# Substitutions in a nanobody designed against EOG090X0O5J

The target was EOG090X0O5J from Anomopoda.

Target sequence: MLSLKTAIGLNSNLFRFAFSRQIFLSSRKQVDSEEPPIDANETATPITVGLEKTINSVTLLGRVGSNPVKRGSLEHPVVTFSLATHSNYSYPNGEVSQKTEWHRICVFKPYLRESVLKFTNKGQRLLVQGRIIYGEVKENEGNFRHTCSIVADDVISFKNGA

Starting nanobody, numbered sequentially along the chain: QVQLVESGGGLVQAGDSLRLSCAASGRIFSDYYMAWFRQAPGKEREFVAAIDWDGDDPYYADSVRGRFTISKDNAKNTVNLRMNSLKSEDTAIYYCAAGHIWGPDELRYRSEYDYWGQGTQVTVSS

Modelled complex:
């Protein structure tokens, strides 16, 4: 599900990259001012004949891994941070090890950006509800890497001891 | 607004050691990573080493693990790279970089770093 980012086929070259597995994003994509379409579960009404309803929903409860940073342009800002979640593994010898996954969180909604910038800090316990998107980041001339990000629809913080 | 200035490069013989320093000025947040990258002639810039600014968790590229040591001096706002057992393959311009990184798996990607120095040349002759 990568076509959402090219925002209605405004760039055929990006569209061709999407068919070949990747949407081209600028080196400032994490700071890209263009918000992915917010096609939040609008009904499968006849208004958009032929469109099949889908669900893209992610819920993460973890800790903030890096302080939020404002990126993008002044006209199209985005706030980004990482959220760490843990999985525990048990080995046959009784040992338990923990694996940490670092999720890329992007916040486009104006009120949510302001709230996150003001109140969210590294180490804080946070619930993020949103959707997953895939993109590309230009690494070098002609070289791109695939990225996975969570666009936050809601962020819920917890008080100490929660 | 971080400015980074590398120093310590030069011409050395294979097997020698060399120490690079990166002086940082401006605002450095405690959750920044500081890193060294290098670029050999005709090649792309590649990751060498990184360290968490407020911790002591160094990370190394496989090609330098065991030979290079990254360290920081918070009092002087510097990050150092001690390079031992240098090889001709280590010949490159070495760049200091800084930024907020999504997580440890992203440290090797140059696109994740916001601030860069101008580089210092290291030449290892055989």
């Amino acid at each position: 599900m990568l076509s959402l980012k090219t925002a209605i086929g405004l760039n055929s070259n990006l569209f061709r990259f999407a068919f070949s597995r990747q949407i081209f994003l600028s080196s400032r994509k994490q700071v890209d001012s263009e918000e992915p379409p917010i096609d939040a579960n609008e009904t499968a009404t006849p208004i958009t004949v032929g469109l099949e309803k889908t669900i893209n929903s992610v819920t993460l409860l973890g800790r903030v891994g890096s302080n939020p940073v404002k990126r993008g342009s002044l006209e199209h800002p985005v706030v980004t941070f990482s959220l760490a979640t843990h999985s525990n593994y048990s080995y046959p010898n009784g040992e338990v090890s923990q694996k940490t996954e670092w999720h890329r969180i992007c916040v486009f909604k104006p009120y949510l950006r302001e709230s996150v910038l003001k109140f969210t800090n590294k180490g804080q316990r946070l619930l993020v509800q949103g959707r997953i998107i895939y993109g590309e980041v230009k690494e070098n001339e002609g070289n791109f890497r695939h990225t996975c990000s969570i666009v936050a629809d809601d962020v819920i913080s917890f008080k100490n001891g929660a | 607004q971080v400015q980074l200035v590398e120093s310590g490069g030069g011409l050395v013989q294979a097997g020698d050691s060399l120490r690079l320093s990166c002086a940082a000025s401006g605002r450095i947040f405690s959750d920044y990573y500081m890193a060294w990258f290098r670029q050999a002639p005709g090649k792309e810039r590649e990751f060498v080493a990184a360290i968490d600014w407020d911790g002591d968790d160094p990370y190394y590229a496989d090609s330098v693990r065991g030979r290079f040591t990254i360290s920081k001096d918070n009092a002087k706002n510097t990050v150092n790279l001690r390079m031992n057992s240098l090889k001709s393959e280590d010949t490159a311009i070495y760049y200091c970089a800084a930024g907020h990184i999504w997580g440890p798996d992203e440290l090797r990607y140059r696109s994740e770093y916001d601030y860069w120095g101008q580089g210092t040349q290291v030449t290892v002759s055989s």

All structures and effects on binding were computed predictions, not measurements.

## Mutant 1

With histidine 100 changed to proline in CDR3, predicted binding was better. The histidine had rested against target Val69, whereas the proline lay against target Arg71. The pose shifted, bringing binder Tyr32 onto Val69 and binder Trp53 onto target Lys122, while hydrogen bonds to target Asn67 and Ser82 were lost. Proline may have stiffened the loop in a useful shape. This mutant became the working design.

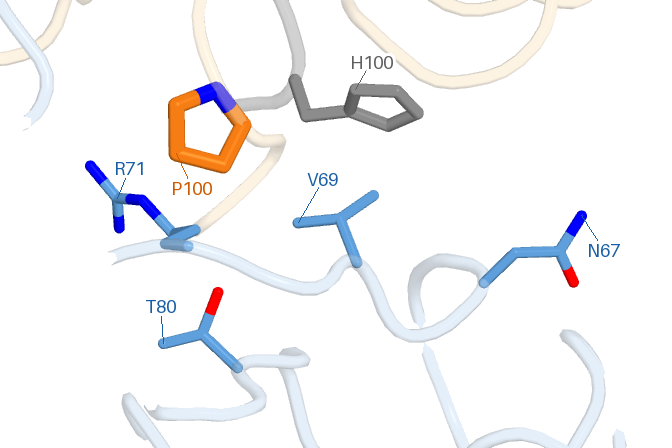
Histidine 100 (gray) to proline (orange), with target Asn67, Val69, Arg71 and Thr80 in blue. Here and below, any dashes link polar atoms that lie close in one sampled model; the text follows the consensus of the predictions, so the two can differ.

## Mutant 2

Once tryptophan 53 in CDR2 was changed to glutamine, binding was expected to increase over the working design. The tryptophan had leaned on target Lys122. In a shifted pose, glutamine met target Ser66 and Asn67 and hydrogen-bonded to the Asn67 backbone, while binder Asp52 gained a salt bridge to Lys122. An amide probably suited this polar patch better than a bulky ring. The substitution was kept.

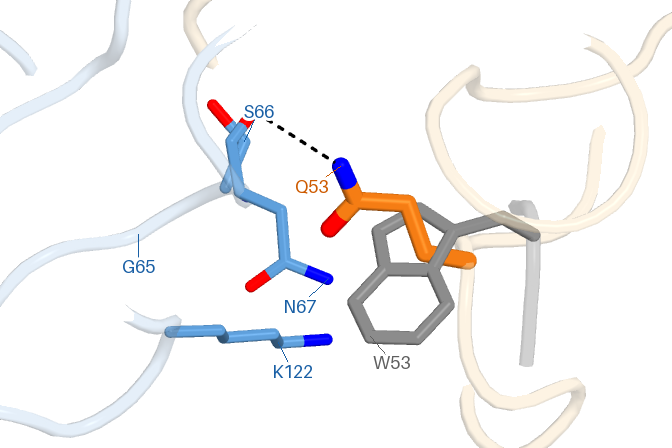
Tryptophan 53 to glutamine, with target Ser66, Asn67 and Lys122.

## Mutant 3

Given isoleucine 101 to phenylalanine in CDR3, the model expected greatly improved binding. Isoleucine had only grazed target Ser66 and Ser82. Phenylalanine settled against target Ser66 and Trp102 and made a backbone hydrogen bond to Ser82, although the pose moved and binder Asp54 lost its salt bridge to target Lys122. The larger nonpolar ring plausibly filled space beside the target tryptophan. It was carried forward.

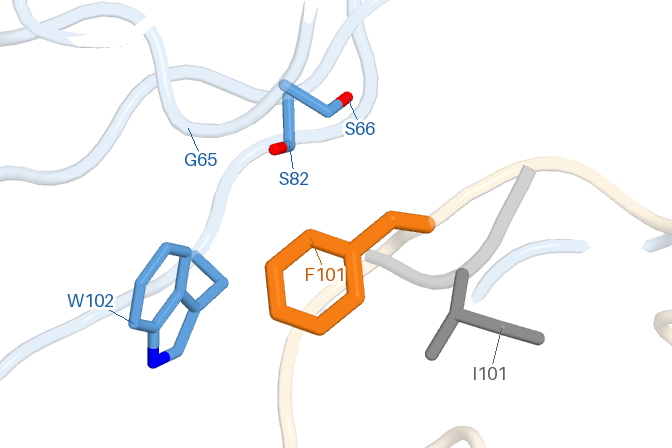
Isoleucine 101 to phenylalanine, with target Ser66, Ser82 and Trp102.

## Mutant 4

For tyrosine 33 to lysine in CDR1, the prediction was reduced binding. Tyrosine had lain against target Ser66, but lysine found no lasting partner. The pose shifted, and despite new contacts elsewhere, binder Gln53 and Phe101 lost their hydrogen bonds to target Asn67 and Ser82, respectively. The ring may have helped seat the nanobody, and Tyr33 was retained.

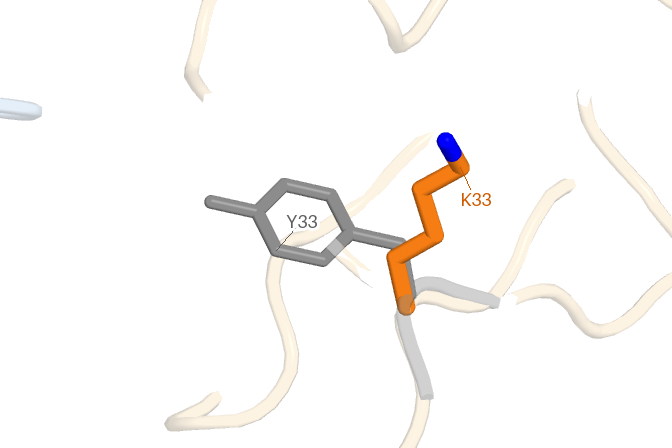
Tyrosine 33 to lysine, with the previous binder laid onto the new pose.

## Mutant 5

Taken alone, tyrosine 109 to isoleucine in CDR3 was predicted to leave binding about as tight as in the working design. Tyrosine had touched target Glu139 and Arg145, while isoleucine reached only Arg145. Binder Arg110 and Ser111 also lost backbone hydrogen bonds to Glu139, suggesting some tolerance along this stretch. The substitution was not adopted.

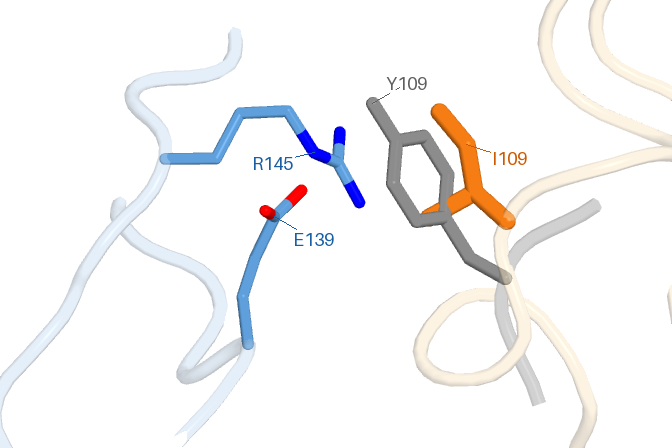
Tyrosine 109 to isoleucine, with target Glu139 and Arg145.

## Mutant 6

With tyrosine 109 changed to phenylalanine, modelled binding was essentially unaffected. The new ring covered target Glu139 and Arg145 as the old one had, so the hydroxyl appeared dispensable. The working design kept Tyr109.

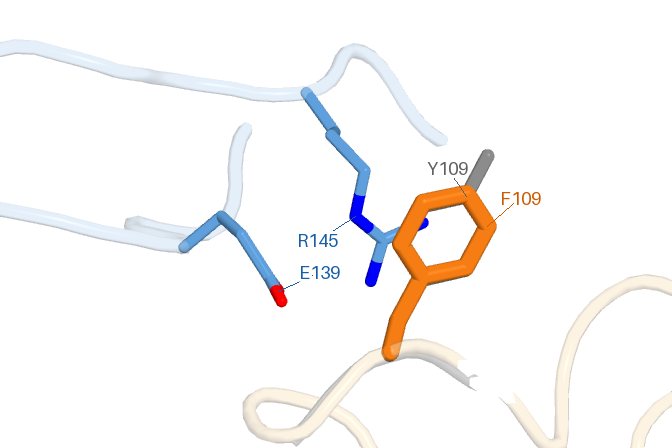
Tyrosine 109 to phenylalanine, with target Glu139 and Arg145.

## Mutant 7

Once glycine 103 in CDR3 was changed to arginine, binding was expected to decrease. Arginine lay against target Trp102, which glycine had hardly reached. However, the backbone hydrogen bond to target Ser82 passed from binder Phe101 to binder Trp102, which stopped packing against that serine. Glycine's backbone freedom may have let both aromatic residues sit well, and it stayed.

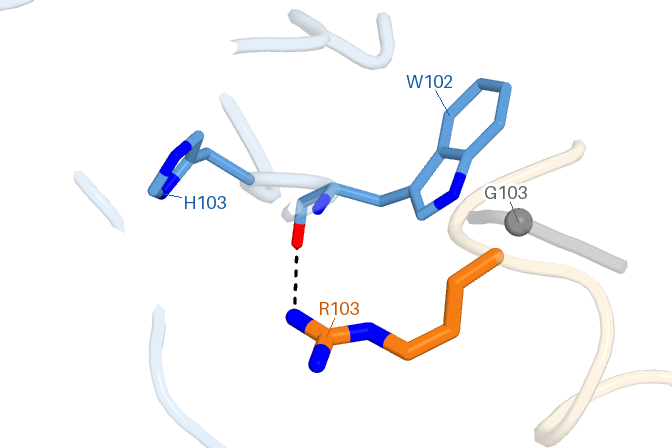
Glycine 103 to arginine, with target Trp102 and His103.

## Mutant 8

Given glutamate 112 to tyrosine in CDR3, the model expected diminished binding. Salt bridges to target Arg104 and Arg145 gave way to a hydrogen bond with Arg104 and packing against target Val137 and Thr147. Binder Trp102 also lost contact with target Ser82. A bulky ring may have fitted awkwardly beside the arginines, and the mutant was set aside.

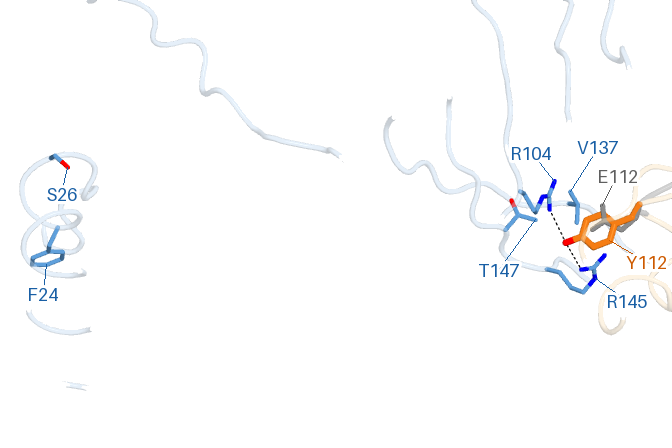
Glutamate 112 to tyrosine, with target Arg104, Val137, Arg145 and Thr147.

## Mutant 9

For aspartate 114 to asparagine in CDR3, the prediction was sharply reduced binding. The salt bridge to target Arg71 became a hydrogen bond, with no other contact changes. Because asparagine has nearly the shape of aspartate but is neutral, the result pointed to the negative charge as the important feature. Asp114 remained.

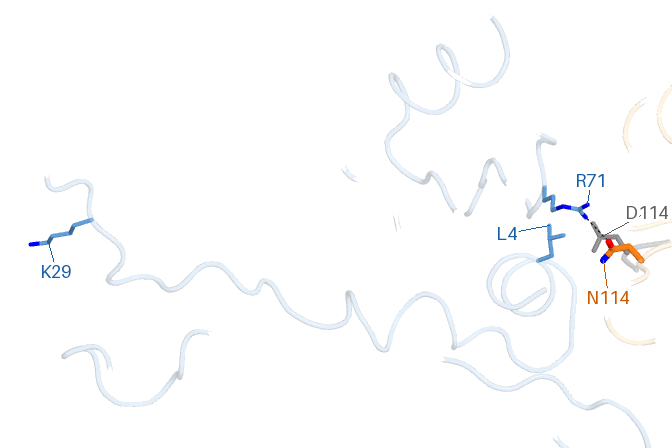
Aspartate 114 to asparagine, with target Leu4, Lys29 and Arg71.

## Mutant 10

On its own, tyrosine 32 to aspartate in CDR1 was predicted to make binding much weaker than in the working design. Aspartate formed a salt bridge with target Arg71 but gave up the ring's packing against target Val69. The new charge pair apparently could not replace the covering of that nonpolar side chain. The substitution was dropped.

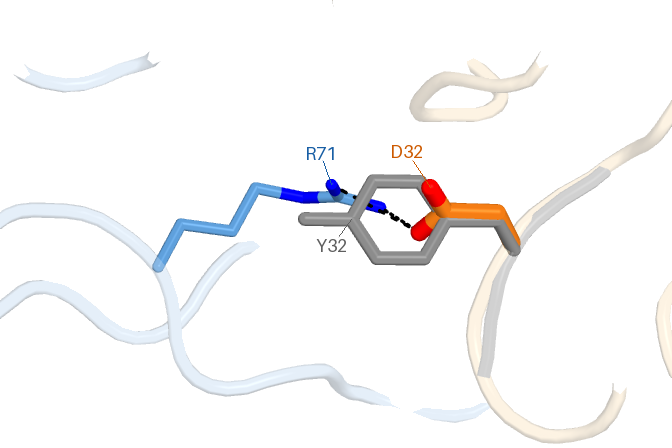
Tyrosine 32 to aspartate near target Arg71, with the previous binder laid onto the new pose.

## Mutant 11

With tyrosine 32 changed to glutamine, computed binding was worse. Glutamine merely brushed target Val69, where tyrosine had packed. Since both an acidic and a neutral replacement fell short, the broad ring surface was probably what mattered. Tyr32 stayed.

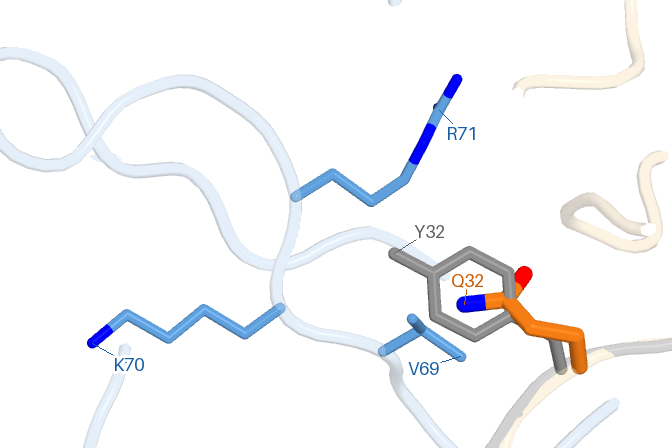
Tyrosine 32 to glutamine, with target Val69, Lys70 and Arg71.

## Mutant 12

Once aspartate 57 in CDR2 was changed to proline, binding was expected to fall below that of the working design. The salt bridge to target Lys122 disappeared, and proline made no stable contact in its place. Either the lost charge or the restricted backbone could have been responsible. Asp57 was retained.

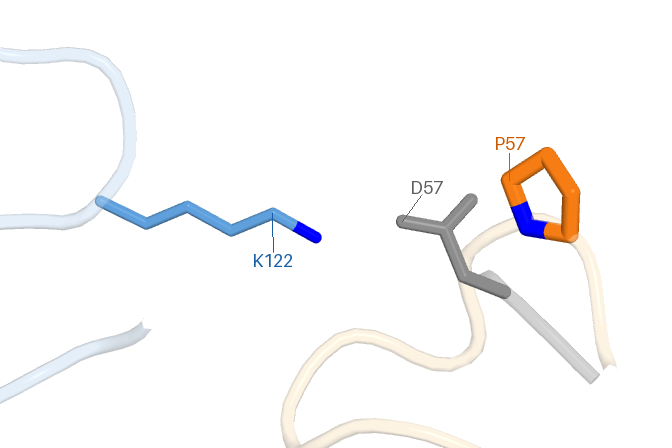
Aspartate 57 to proline, with target Lys122.

## Mutant 13

Given tyrosine 33 to asparagine in CDR1, the model expected weaker binding. Like lysine, asparagine lost the contact with target Ser66, and the pose shifted. Gains elsewhere, including a salt bridge from binder Asp54 to target Lys122, did not compensate. This again suggested a positioning role for the tyrosine, which was kept.

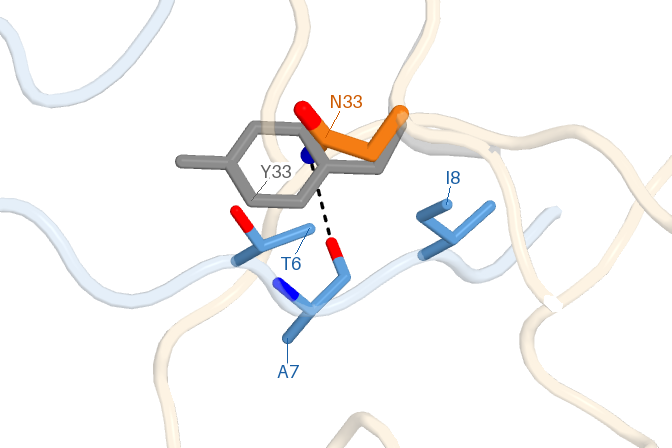
Tyrosine 33 to asparagine near target Thr6, Ala7 and Ile8, with the previous binder laid onto the new pose.

## Mutant 14

For glutamine 53 to leucine in CDR2, the prediction was reduced binding. Leucine only skimmed target Ser66 and Asn67, and its side chain could not replace the hydrogen bond to the Asn67 backbone. Glutamine had now outperformed two hydrophobic residues, consistent with a preference for a polar partner here. It stayed in the working design.

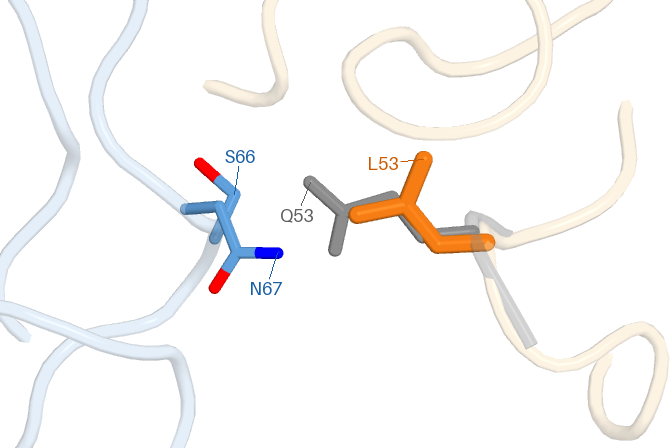
Glutamine 53 to leucine near target Ser66 and Asn67, with the previous binder laid onto the new pose.

## Mutant 15

Taken alone, aspartate 52 to asparagine in CDR2 was predicted to leave binding about as tight as before. The salt bridge to target Lys122 dwindled to a faint contact, while binder framework residue Glu44 reached target Asn140. Binder Asp57 may have been a sufficient partner for the lysine. The substitution was not carried forward.

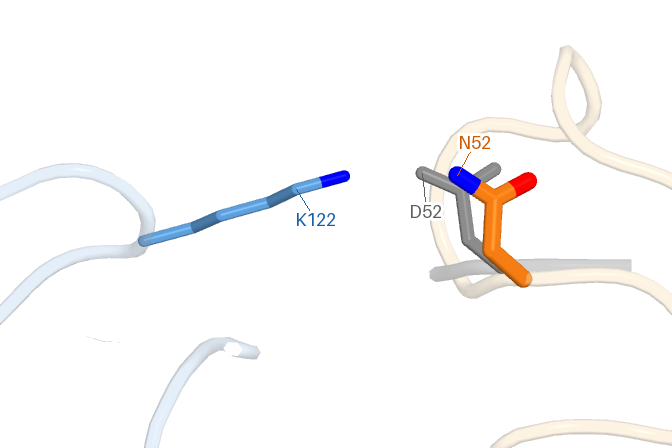
Aspartate 52 to asparagine, with target Lys122.

## Mutant 16

With glutamate 112 changed to serine in CDR3, predicted binding was about the same. Serine lost the salt bridges to target Arg104 and Arg145 and scarcely reached the latter. A new hydrogen bond from binder Arg110 to target Asn140 may have offset this. The result suggested that lost charge alone did not explain the earlier cost of tyrosine. The working design kept Glu112.

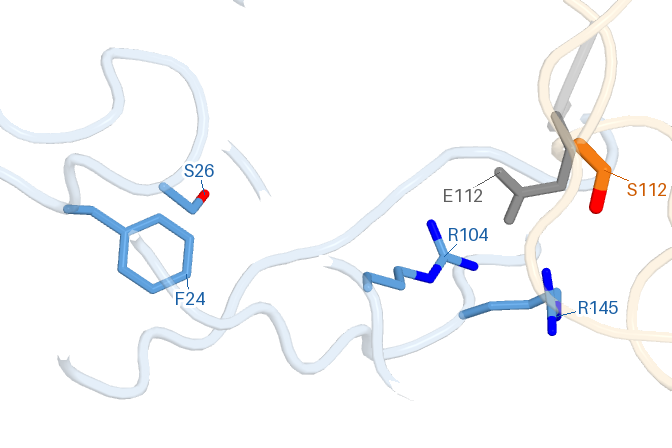
Glutamate 112 to serine, with target Arg104 and Arg145.

## Mutant 17

Once proline 100 in CDR3 was changed to glycine, binding was expected to decline. Glycine kept little of proline's contact with target Arg71, although binder Glu112 gained a backbone hydrogen bond to that arginine. Proline's advantage over both histidine and glycine could have come from its rigidity, its fit against Arg71, or both. Pro100 remained.

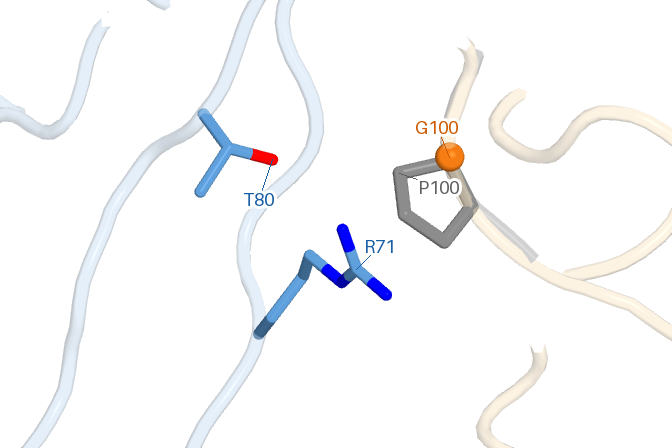
Proline 100 to glycine, with target Arg71 and Thr80.

## Mutant 18

Given phenylalanine 101 to histidine in CDR3, the model expected diminished binding. Histidine preserved the packing against target Ser66 and Trp102 and the backbone hydrogen bond to target Ser82, and it added another to Ser66. The contacts therefore did not explain the result, though a smaller, more polar ring may have been less favorable to bury. Phe101 was kept.

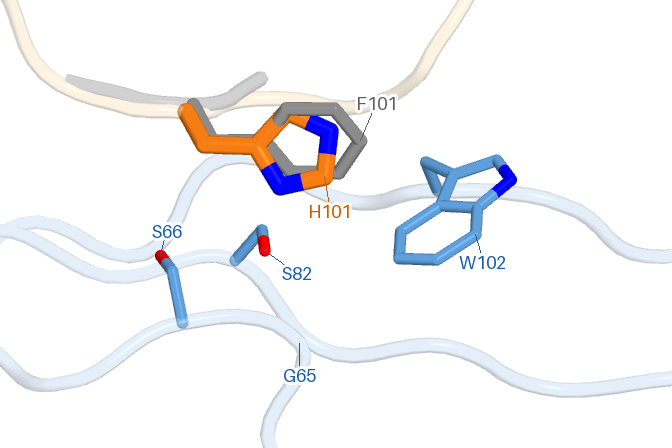
Phenylalanine 101 to histidine near target Ser66, Ser82 and Trp102, with the previous binder laid onto the new pose.

## Final design and what the predictions favored

The best design combined histidine 100 to proline, tryptophan 53 to glutamine and isoleucine 101 to phenylalanine. It was predicted to bind far better than the starting nanobody, and its interface was modelled with confidence.

Final sequence: QVQLVESGGGLVQAGDSLRLSCAASGRIFSDYYMAWFRQAPGKEREFVAAIDQDGDDPYYADSVRGRFTISKDNAKNTVNLRMNSLKSEDTAIYYCAAGPFWGPDELRYRSEYDYWGQGTQVTVSS

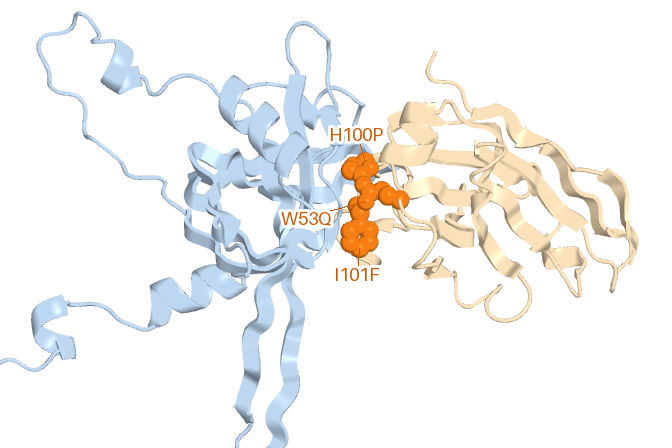
The final complex, with the target in pale blue, the binder in pale orange and the substituted side chains as orange spheres.

The predictions favored an interface carried mainly by CDR3. They preferred a negative charge at binder position 114 and proline at 100 against target Arg71, a nonpolar aromatic ring at 101 against target Ser66 and Trp102, and glycine at 103. In CDR1, they favored tyrosines at 32 and 33 over target Val69 and Ser66. In CDR2, they favored a hydrogen-bonding amide at 53 for the target Asn67 backbone and aspartate at 57 for target Lys122. Binder Trp102 and Glu106 also sat in the interface but were never varied.

Binder position 109 tolerated other hydrophobic residues, 52 tolerated asparagine, and 112 tolerated serine. The changes to avoid were neutralizing Asp114, making 32, 33 or 101 more polar, making 53 hydrophobic, placing proline at 57 or glycine at 100, and adding bulk at 103 or 112. Salt bridges differed widely in predicted value, so each needed testing on its own.